# Fitting a nanobody to an acidic helical face

A surface lined with carboxylates poses a chemical problem: binding pulls water away from its charges, and the partner must compensate while also fitting the uncharged patches nearby. The site considered here, on a YbjN domain-containing protein from Rhodobacterales, was such a surface. All structures and outcomes below came from a structural model and are plausible but untested predictions.

Target: MFLKWSLLALLVSAPAFAQEMTPKAEYSPQMVALEAALDRQGTVDRGWRAHGEPVLYGALSAVTHIVHYRAYFEDCAAQTDCQRVDFLAKYDAASYTKDPDRLELFMAEHPGARVAYHVSEPVMIVQMSASLDPALSKKDIRQIVTSWSALLYDVNNDLYLPNITSN

Starting nanobody: EVQLVESGGGLVQAGGSLRLSCAASGRTDSIRYMGWFRQAPGKERTFVARIYWDIDLTYYADSVKGRFTISRDNAKNTVYLQMNSLKPEDTAIYYCAARLNGFGRNNYRYWGQGTQVTVSS

This is the structural model for those sequences.
Amino acid sequence: MFLKWSLLALLVSAPAFAQEMTPKAEYSPQMVALEAALDRQGTVDRGWRAHGEPVLYGALSAVTHIVHYRAYFEDCAAQTDCQRVDFLAKYDAASYTKDPDRLELFMAEHPGARVAYHVSEPVMIVQMSASLDPALSKKDIRQIVTSWSALLYDVNNDLYLPNITSN
Amino acid sequence: EVQLVESGGGLVQAGGSLRLSCAASGRTDSIRYMGWFRQAPGKERTFVARIYWDIDLTYYADSVKGRFTISRDNAKNTVYLQMNSLKPEDTAIYYCAARLNGFGRNNYRYWGQGTQVTVSS
Repeated sequence: MFLKWSLLALLVSAPAFAQEMTPKAEYSPQMVALEAALDRQGTVDRGWRAHGEPVLYGALSAVTHIVHYRAYFEDCAAQTDCQRVDFLAKYDAASYTKDPDRLELFMAEHPGARVAYHVSEPVMIVQMSASLDPALSKKDIRQIVTSWSALLYDVNNDLYLPNITSN
Repeated sequence: EVQLVESGGGLVQAGGSLRLSCAASGRTDSIRYMGWFRQAPGKERTFVARIYWDIDLTYYADSVKGRFTISRDNAKNTVYLQMNSLKPEDTAIYYCAARLNGFGRNNYRYWGQGTQVTVSS
């Protein structure tokens, strides 16, 4: 029996239990502020991972492209008090530099960003993580979104290959 | 083209301060961000700080956080680097750098000619 989250161990004295249907988690104030800031910059929809962890599905305009991304909430107490957000976006690799020196310089200029190519699919993966510590103000949360939006824009502005069309 | 001209470098004692300036000219109507790199003798150029032109966002290398402040005056197309609590390891040629908005296919970063900063013990 699998106990859903450690608190349920006190209610189940033994063996197997059924997996809970996707329980809806309440967003913390920091998570609500993040969602609101993302919604001001583009579109965002709530979703849930298989074990009830919250995720946001978003889209932003970056130069002339719409970039789709996911924001995974992590380090969650009871699915309602998540202390970290992990952003991930996928880009079509054919239009972007594969030069490791250029990618290293880009990441040095964007502290906290990770850019890597998928080993088997023609995608470039862009990631950024940020803290959602309860001490952060609404302004601090808006700055996370500003940083993510700027990163997505700069991938298109800075890493796009000369003499190659983006389609 | 964008041309970048640095000024304000010099010799200063450890613990002292300097303020660098970088004036941009030419096609400045679409600046995305400007910033600073530095290069010590025999070493590669390393990132120092960056400021975005139209959004409230700055970045600093860990080695300068709390000591250096980047700022801008958009009307003068100028960026500044206030360097406080200078250390001998800050000795380098400081280069201004810029990128423009909206070109998408352009990998170029524009560079100034550099200004020498020397911090003595």

Numbering is sequential along each chain, and residues belong to the nanobody unless labelled as the target's. Each round applied several swaps to the template, the best design up to that point.

At the start, R32, R50, R99 and R109 formed salt bridges within the target's acidic set of E109, D154 and D158. Framework residues F37 and F47 covered the target helix bearing E109.

## Round 1

L57F/Y59S/L100S/G102M ranked far lower than the starting design. In CDR2, L57 had rested against target T146 and S147, and Y59 against target P111. In CDR3, the backbones of L100 and G102 had hydrogen-bonded to target N157. The model could not place the variant reliably, so its new contacts were unknown.

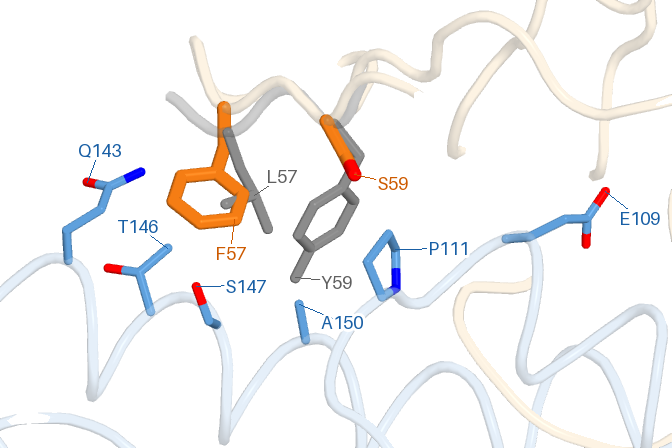
L57F and Y59S overlaid on the template's pose near target P111, T146 and S147, with old side chains gray, new ones orange and target residues blue. Each close-up shows one of several predicted models, with close polar atoms joined by dashes; the description keeps to bonds found in a majority of the models.

## Round 2

R32P/R50Y/I55L/N107W also ranked far lower. R32 in CDR1 and R50 in CDR2 had both paired with target D154, which neither proline nor tyrosine can do by charge. I55 had only grazed the target, and N107 had lain against target P162. No dependable complex emerged to show which change mattered.

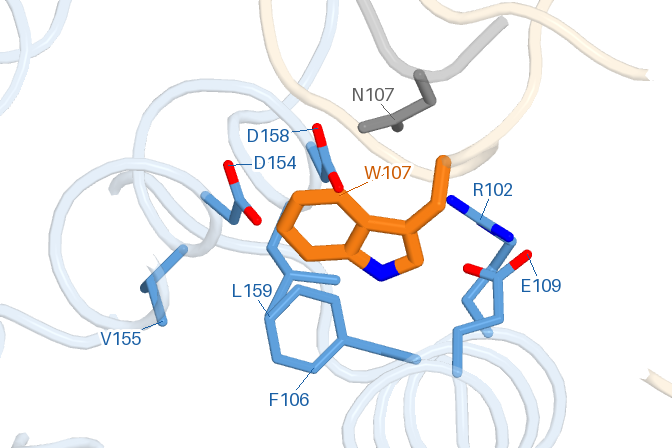
N107W overlaid on the template's pose near target D154, V155, D158 and L159.

## Round 3

With Y59F/L100N/N101Q/G102K, the design ranked far lower and had no settled position. Phenylalanine retained the ring that had met target P111. The other swaps rewrote the CDR3 stretch that hydrogen-bonded to target Y153, through N101, and to target N157, so a disturbed loop was a plausible cause.

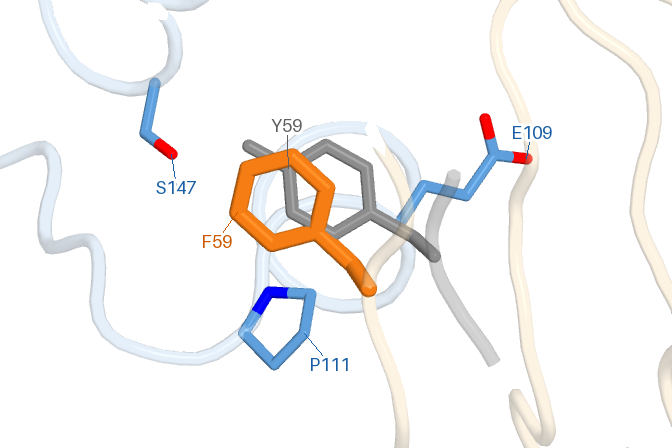
Y59F beside target E109, P111 and S147.

## Round 4

Y33V/I55V/L100F/G102E ranked far below the template, without a trustworthy pose. Valine lacked the hydroxyl and reach of Y33, which had hydrogen-bonded to target D158 from CDR1. Replacing G102 may also have mattered, since glycine permits backbone angles that other residues resist.

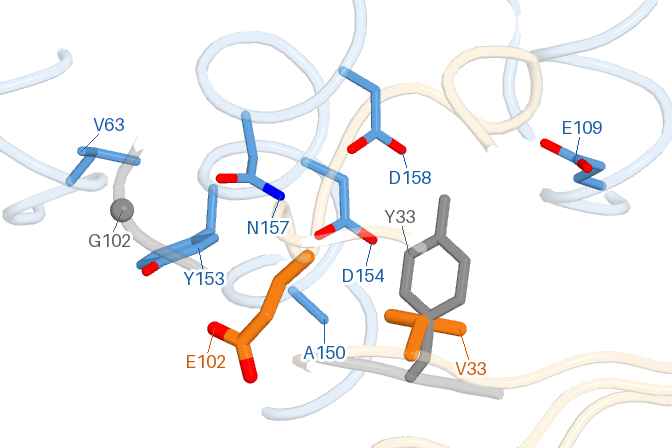
G102E and Y33V overlaid on the template's pose near target Y153, D154, N157 and D158.

## Round 5

R50Y/D56G/Y59M/R105E ranked far lower, and its placement was uncertain. R50 had linked target E109, H110 and D154, and a rigid ring may have fitted that polar junction poorly. D56 had reached target Q143 through its backbone. R105, in CDR3, had no lasting contact to lose.

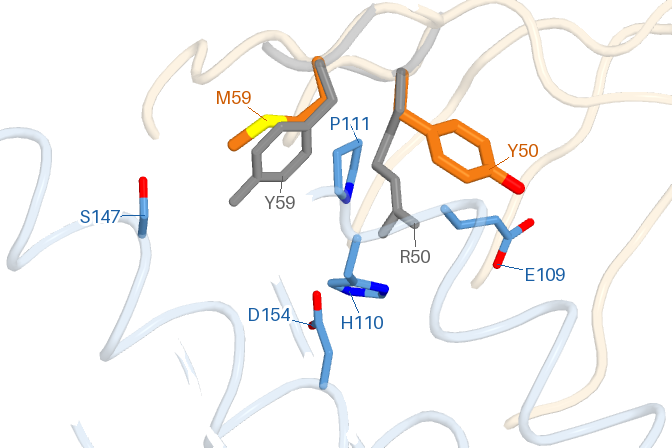
R50Y and Y59M overlaid on the template's pose near target E109, H110, P111 and D154.

## Round 6

The pair R32K/G102L ranked far lower, with no convincing complex. Lysine kept the charge but lacked the flat guanidinium group of R32, which had lain against target Y153 and paired with target D154. Leucine added bulk where G102 had met target N157. Either swap could have been responsible.

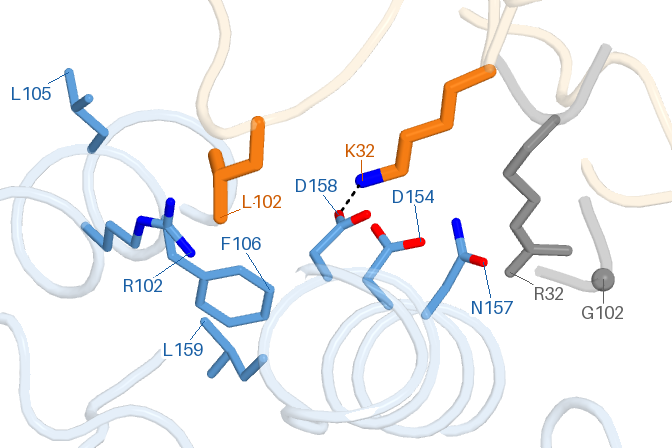
R32K and G102L near target D154, N157 and D158.

## Round 7

R50Y/L57I/Y59G/R109E ranked far lower and could not be positioned with confidence. R50 and R109 had both formed salt bridges with target E109. One became neutral and the other acidic, so repulsion may have replaced attraction. The CDR2 side chains facing target T146, S147 and P111 changed as well.

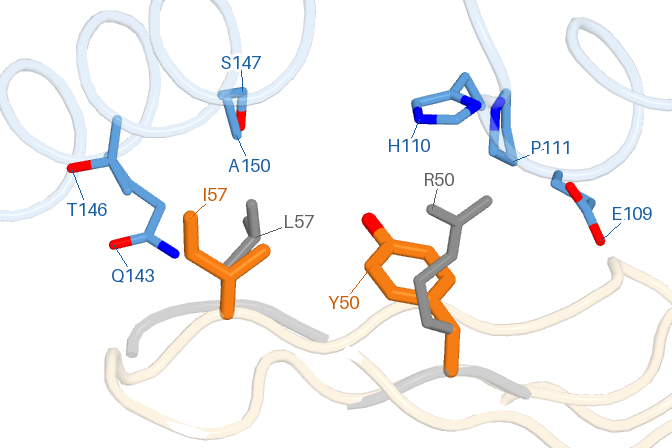
R50Y and L57I overlaid on the template's pose near target E109, H110, T146 and S147.

## Round 8

R50N/R105I ranked higher and became the template. N50 preserved the hydrogen bond to the backbone of target E109 but gave up arginine's salt bridges and its contacts with target H110. Unlike R105, I105 lightly brushed the target loop from N163 to S166. Y33 traded its hydrogen bond to target D158 for contact with target E109, and Y52 lost its packing against target D154.

The contacts did not readily explain the gain, and neither swap was tried alone. Possibly a small amide made the backbone hydrogen bond with less crowding than arginine.

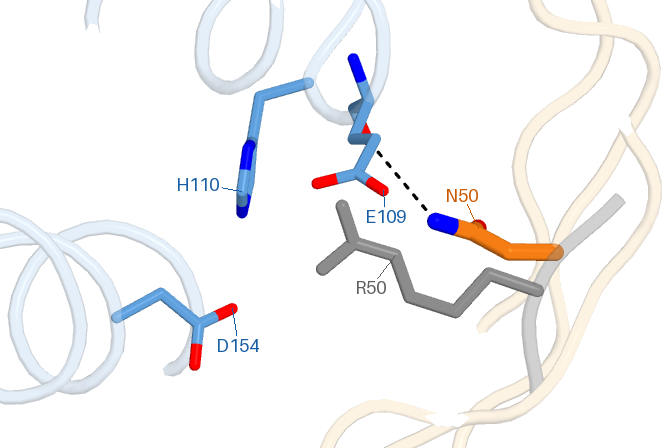
R50N beside target E109, H110 and D154.

## Round 9

Y33I/L57G ranked far lower than the new template and yielded no reliable pose. Y33 had been hydrogen-bonding to target E109, which isoleucine's side chain cannot do. Glycine removed the side chain that had rested on target S147, perhaps leaving that helix poorly covered.

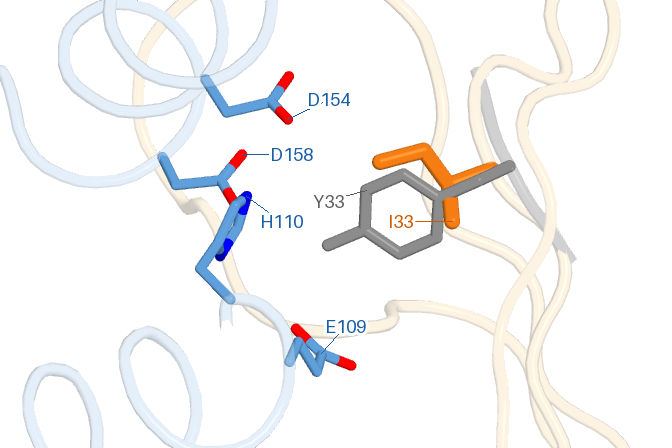
Y33I overlaid on the template's pose near target E109, H110, D154 and D158.

## Round 10

L100S/R109K likewise ranked far lower, leaving the complex unresolved. R109 had touched target L105 and paired with target E109, and lysine kept its charge. L100 had bonded to target N157 through its backbone, which serine could also do in principle. The old contacts therefore offered no clear explanation.

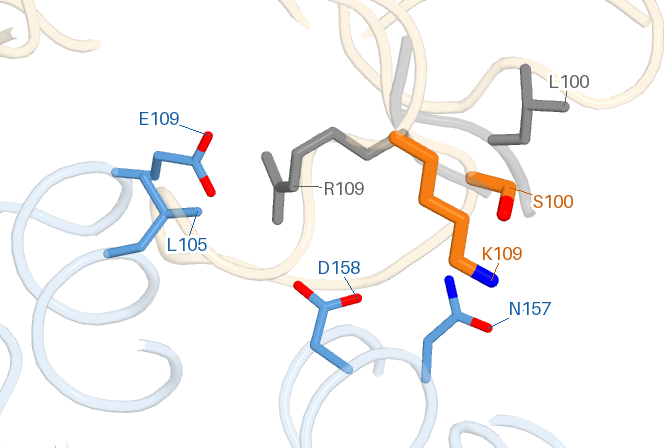
R109K and L100S overlaid on the template's pose near target L105, E109, N157 and D158.

## Round 11

Y33H/Y59G/Y108R/R109L ranked higher and was carried forward. L109, in CDR3, lost the salt bridge but nestled against target L105 and E109. H33 only skimmed target E109 and D154. G59 and R108 gave up the tyrosines' contacts with target P111 and I164, respectively, and F103 left target V63. Meanwhile, R32 gained contact with target N157 and a salt bridge to target D158, and L57 regained target T146.

Leucine plausibly suited the nonpolar patch formed by target L105 and the stem of target E109, while smaller residues may have let their neighbours settle. No single swap could be credited.

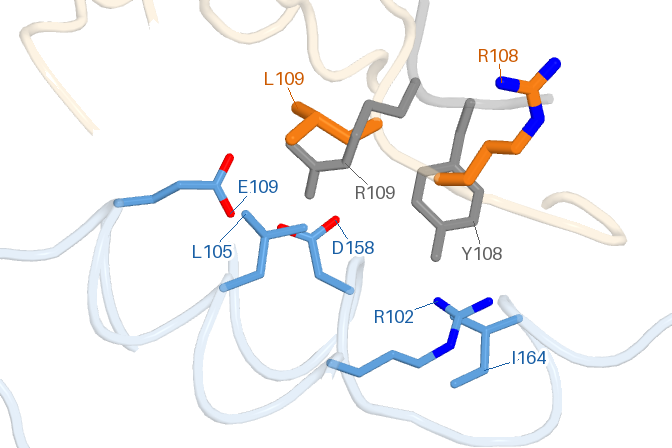
R109L and Y108R near target L105, E109 and I164.

## Round 12

L57Q/R99E/I105N/N106R ranked far lower, with no credible arrangement of the chains. R99, in CDR3, had bridged target E109 and D158, so glutamate there probably faced repulsion. Polar side chains also replaced L57 and I105, the latter having lain against target N167. N106 had been only marginally engaged.

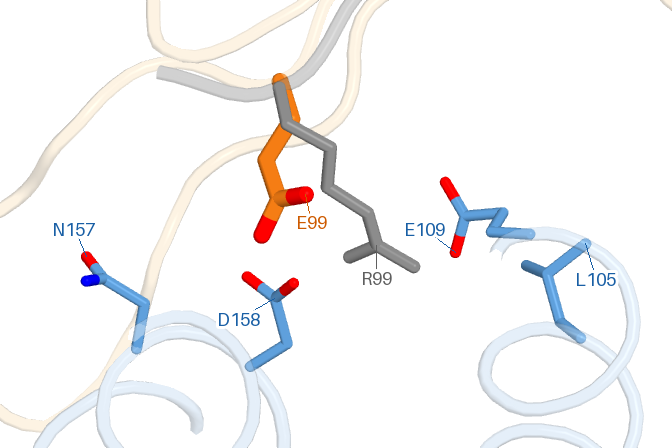
R99E overlaid on the template's pose near target E109, N157 and D158.

## Round 13

R32T/H33K/L57S/R99K ranked far lower. K33 formed salt bridges with target E109, D154 and D158, but T32 lost arginine's bridges and only grazed target Y153. K99 kept target D158, lost target E109 and sat near the positive charge of target R102. S57 made only faint contact with its helix.

Y52 and D54 gained contacts with target Y153, while F47 left target P111, and N50 and Y52 lost hydrogen bonds to target E109 and H110, respectively. Fresh salt bridges apparently did not compensate for the wider losses.

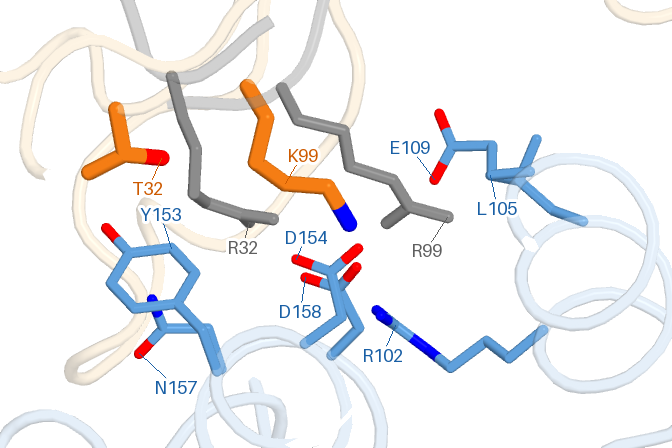
R99K and R32T near target R102, E109, Y153, D154 and D158.

## Round 14

N50R/L57V/F103G/N106R ranked lower. R50 made the same backbone hydrogen bond as N50 without recovering its earlier salt bridges. V57 still covered target T146 and S147, with I55 now reaching target T146 too. G103 lost most of phenylalanine's contact with target N163, and R106 found no steady partner. N101 also lost its hydrogen bond to target Y153, and L109 its contact with target E109, suggesting a loosened CDR3.

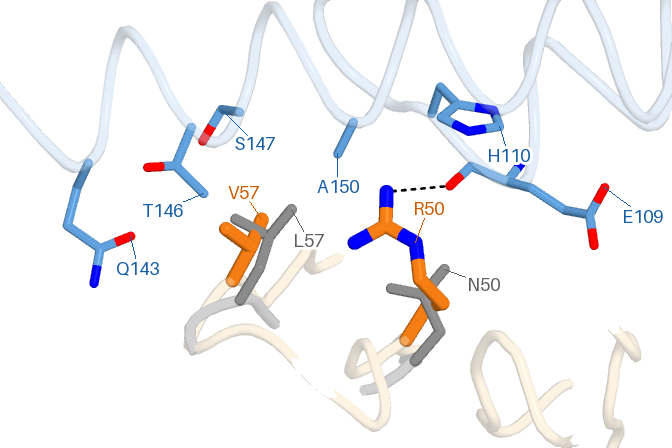
L57V and N50R near target E109, H110, T146 and S147.

## Round 15

R99I/G102N ranked far lower, and the model found no firm placement. Isoleucine could not replace the salt bridges from R99 to target E109 and D158. Asparagine may also have altered the turn that brought G102 to target N157.

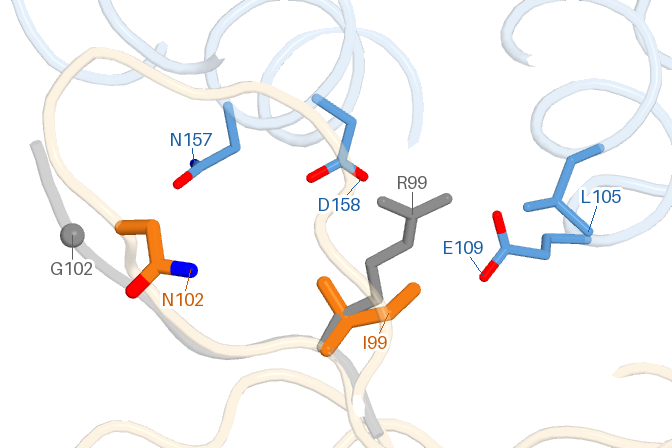
R99I and G102N overlaid on the template's pose near target E109, N157 and D158.

## Round 16

R32T/N50R/Y52F/L109S ranked far lower, again without a dependable pose. Threonine removed the charge paired with target D154 and D158. Phenylalanine lacked the hydroxyl of Y52, which had hydrogen-bonded to target H110 and D154. Serine offered little to target L105, and the long arginine returned at position 50. These effects could not be separated.

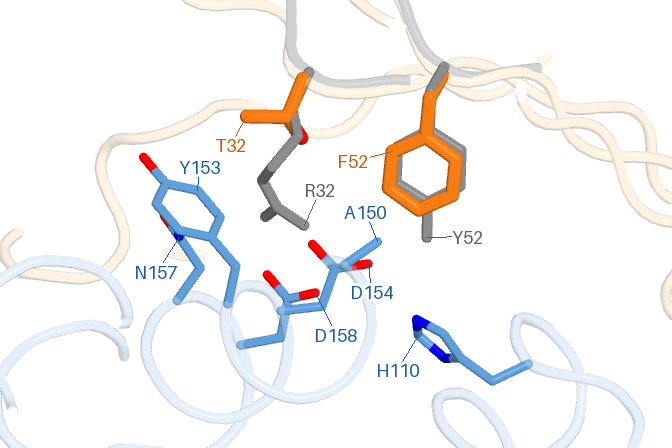
R32T and Y52F overlaid on the template's pose near target H110, Y153, D154 and D158.

## What the predictions favor

The best design was the template from round 11, carrying Y33H/R50N/Y59G/R105I/Y108R/R109L. It ranked far higher than the start and had a confidently modelled interface.

Final nanobody: EVQLVESGGGLVQAGGSLRLSCAASGRTDSIRHMGWFRQAPGKERTFVANIYWDIDLTGYADSVKGRFTISRDNAKNTVYLQMNSLKPEDTAIYYCAARLNGFGINNRLYWGQGTQVTVSS

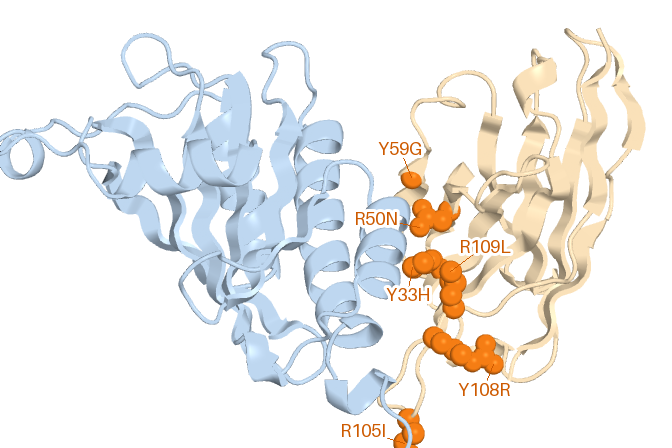
The final complex, with the target pale blue, the nanobody pale orange and side chains that differ from the start as orange spheres.

Because swaps always came in groups, preferences at single positions remain inferences. The predictions favored arginines at 32 and 99 to meet target E109, D154 and D158. They also favored a small polar residue at 50 for the backbone of target E109, and tyrosine at 52 for target H110 and D154.

Hydrophobic side chains supplied the surrounding fit: F37, F47 and L109 along the target's L105–P111 stretch, L57 against target T146 and S147, and F103 and I105 along the target's terminal loop. The L100–N101–G102 segment, facing target Y153 and N157, appeared best left intact.

Changes to avoid, each seen only in lower-ranking combinations, included replacing G102, R32 or R99, putting tyrosine at 50, shrinking L57 and adding acidic residues near target E109. For this acidic face, the predictions favored a few well-placed arginines amid close nonpolar contact over simply adding positive charge.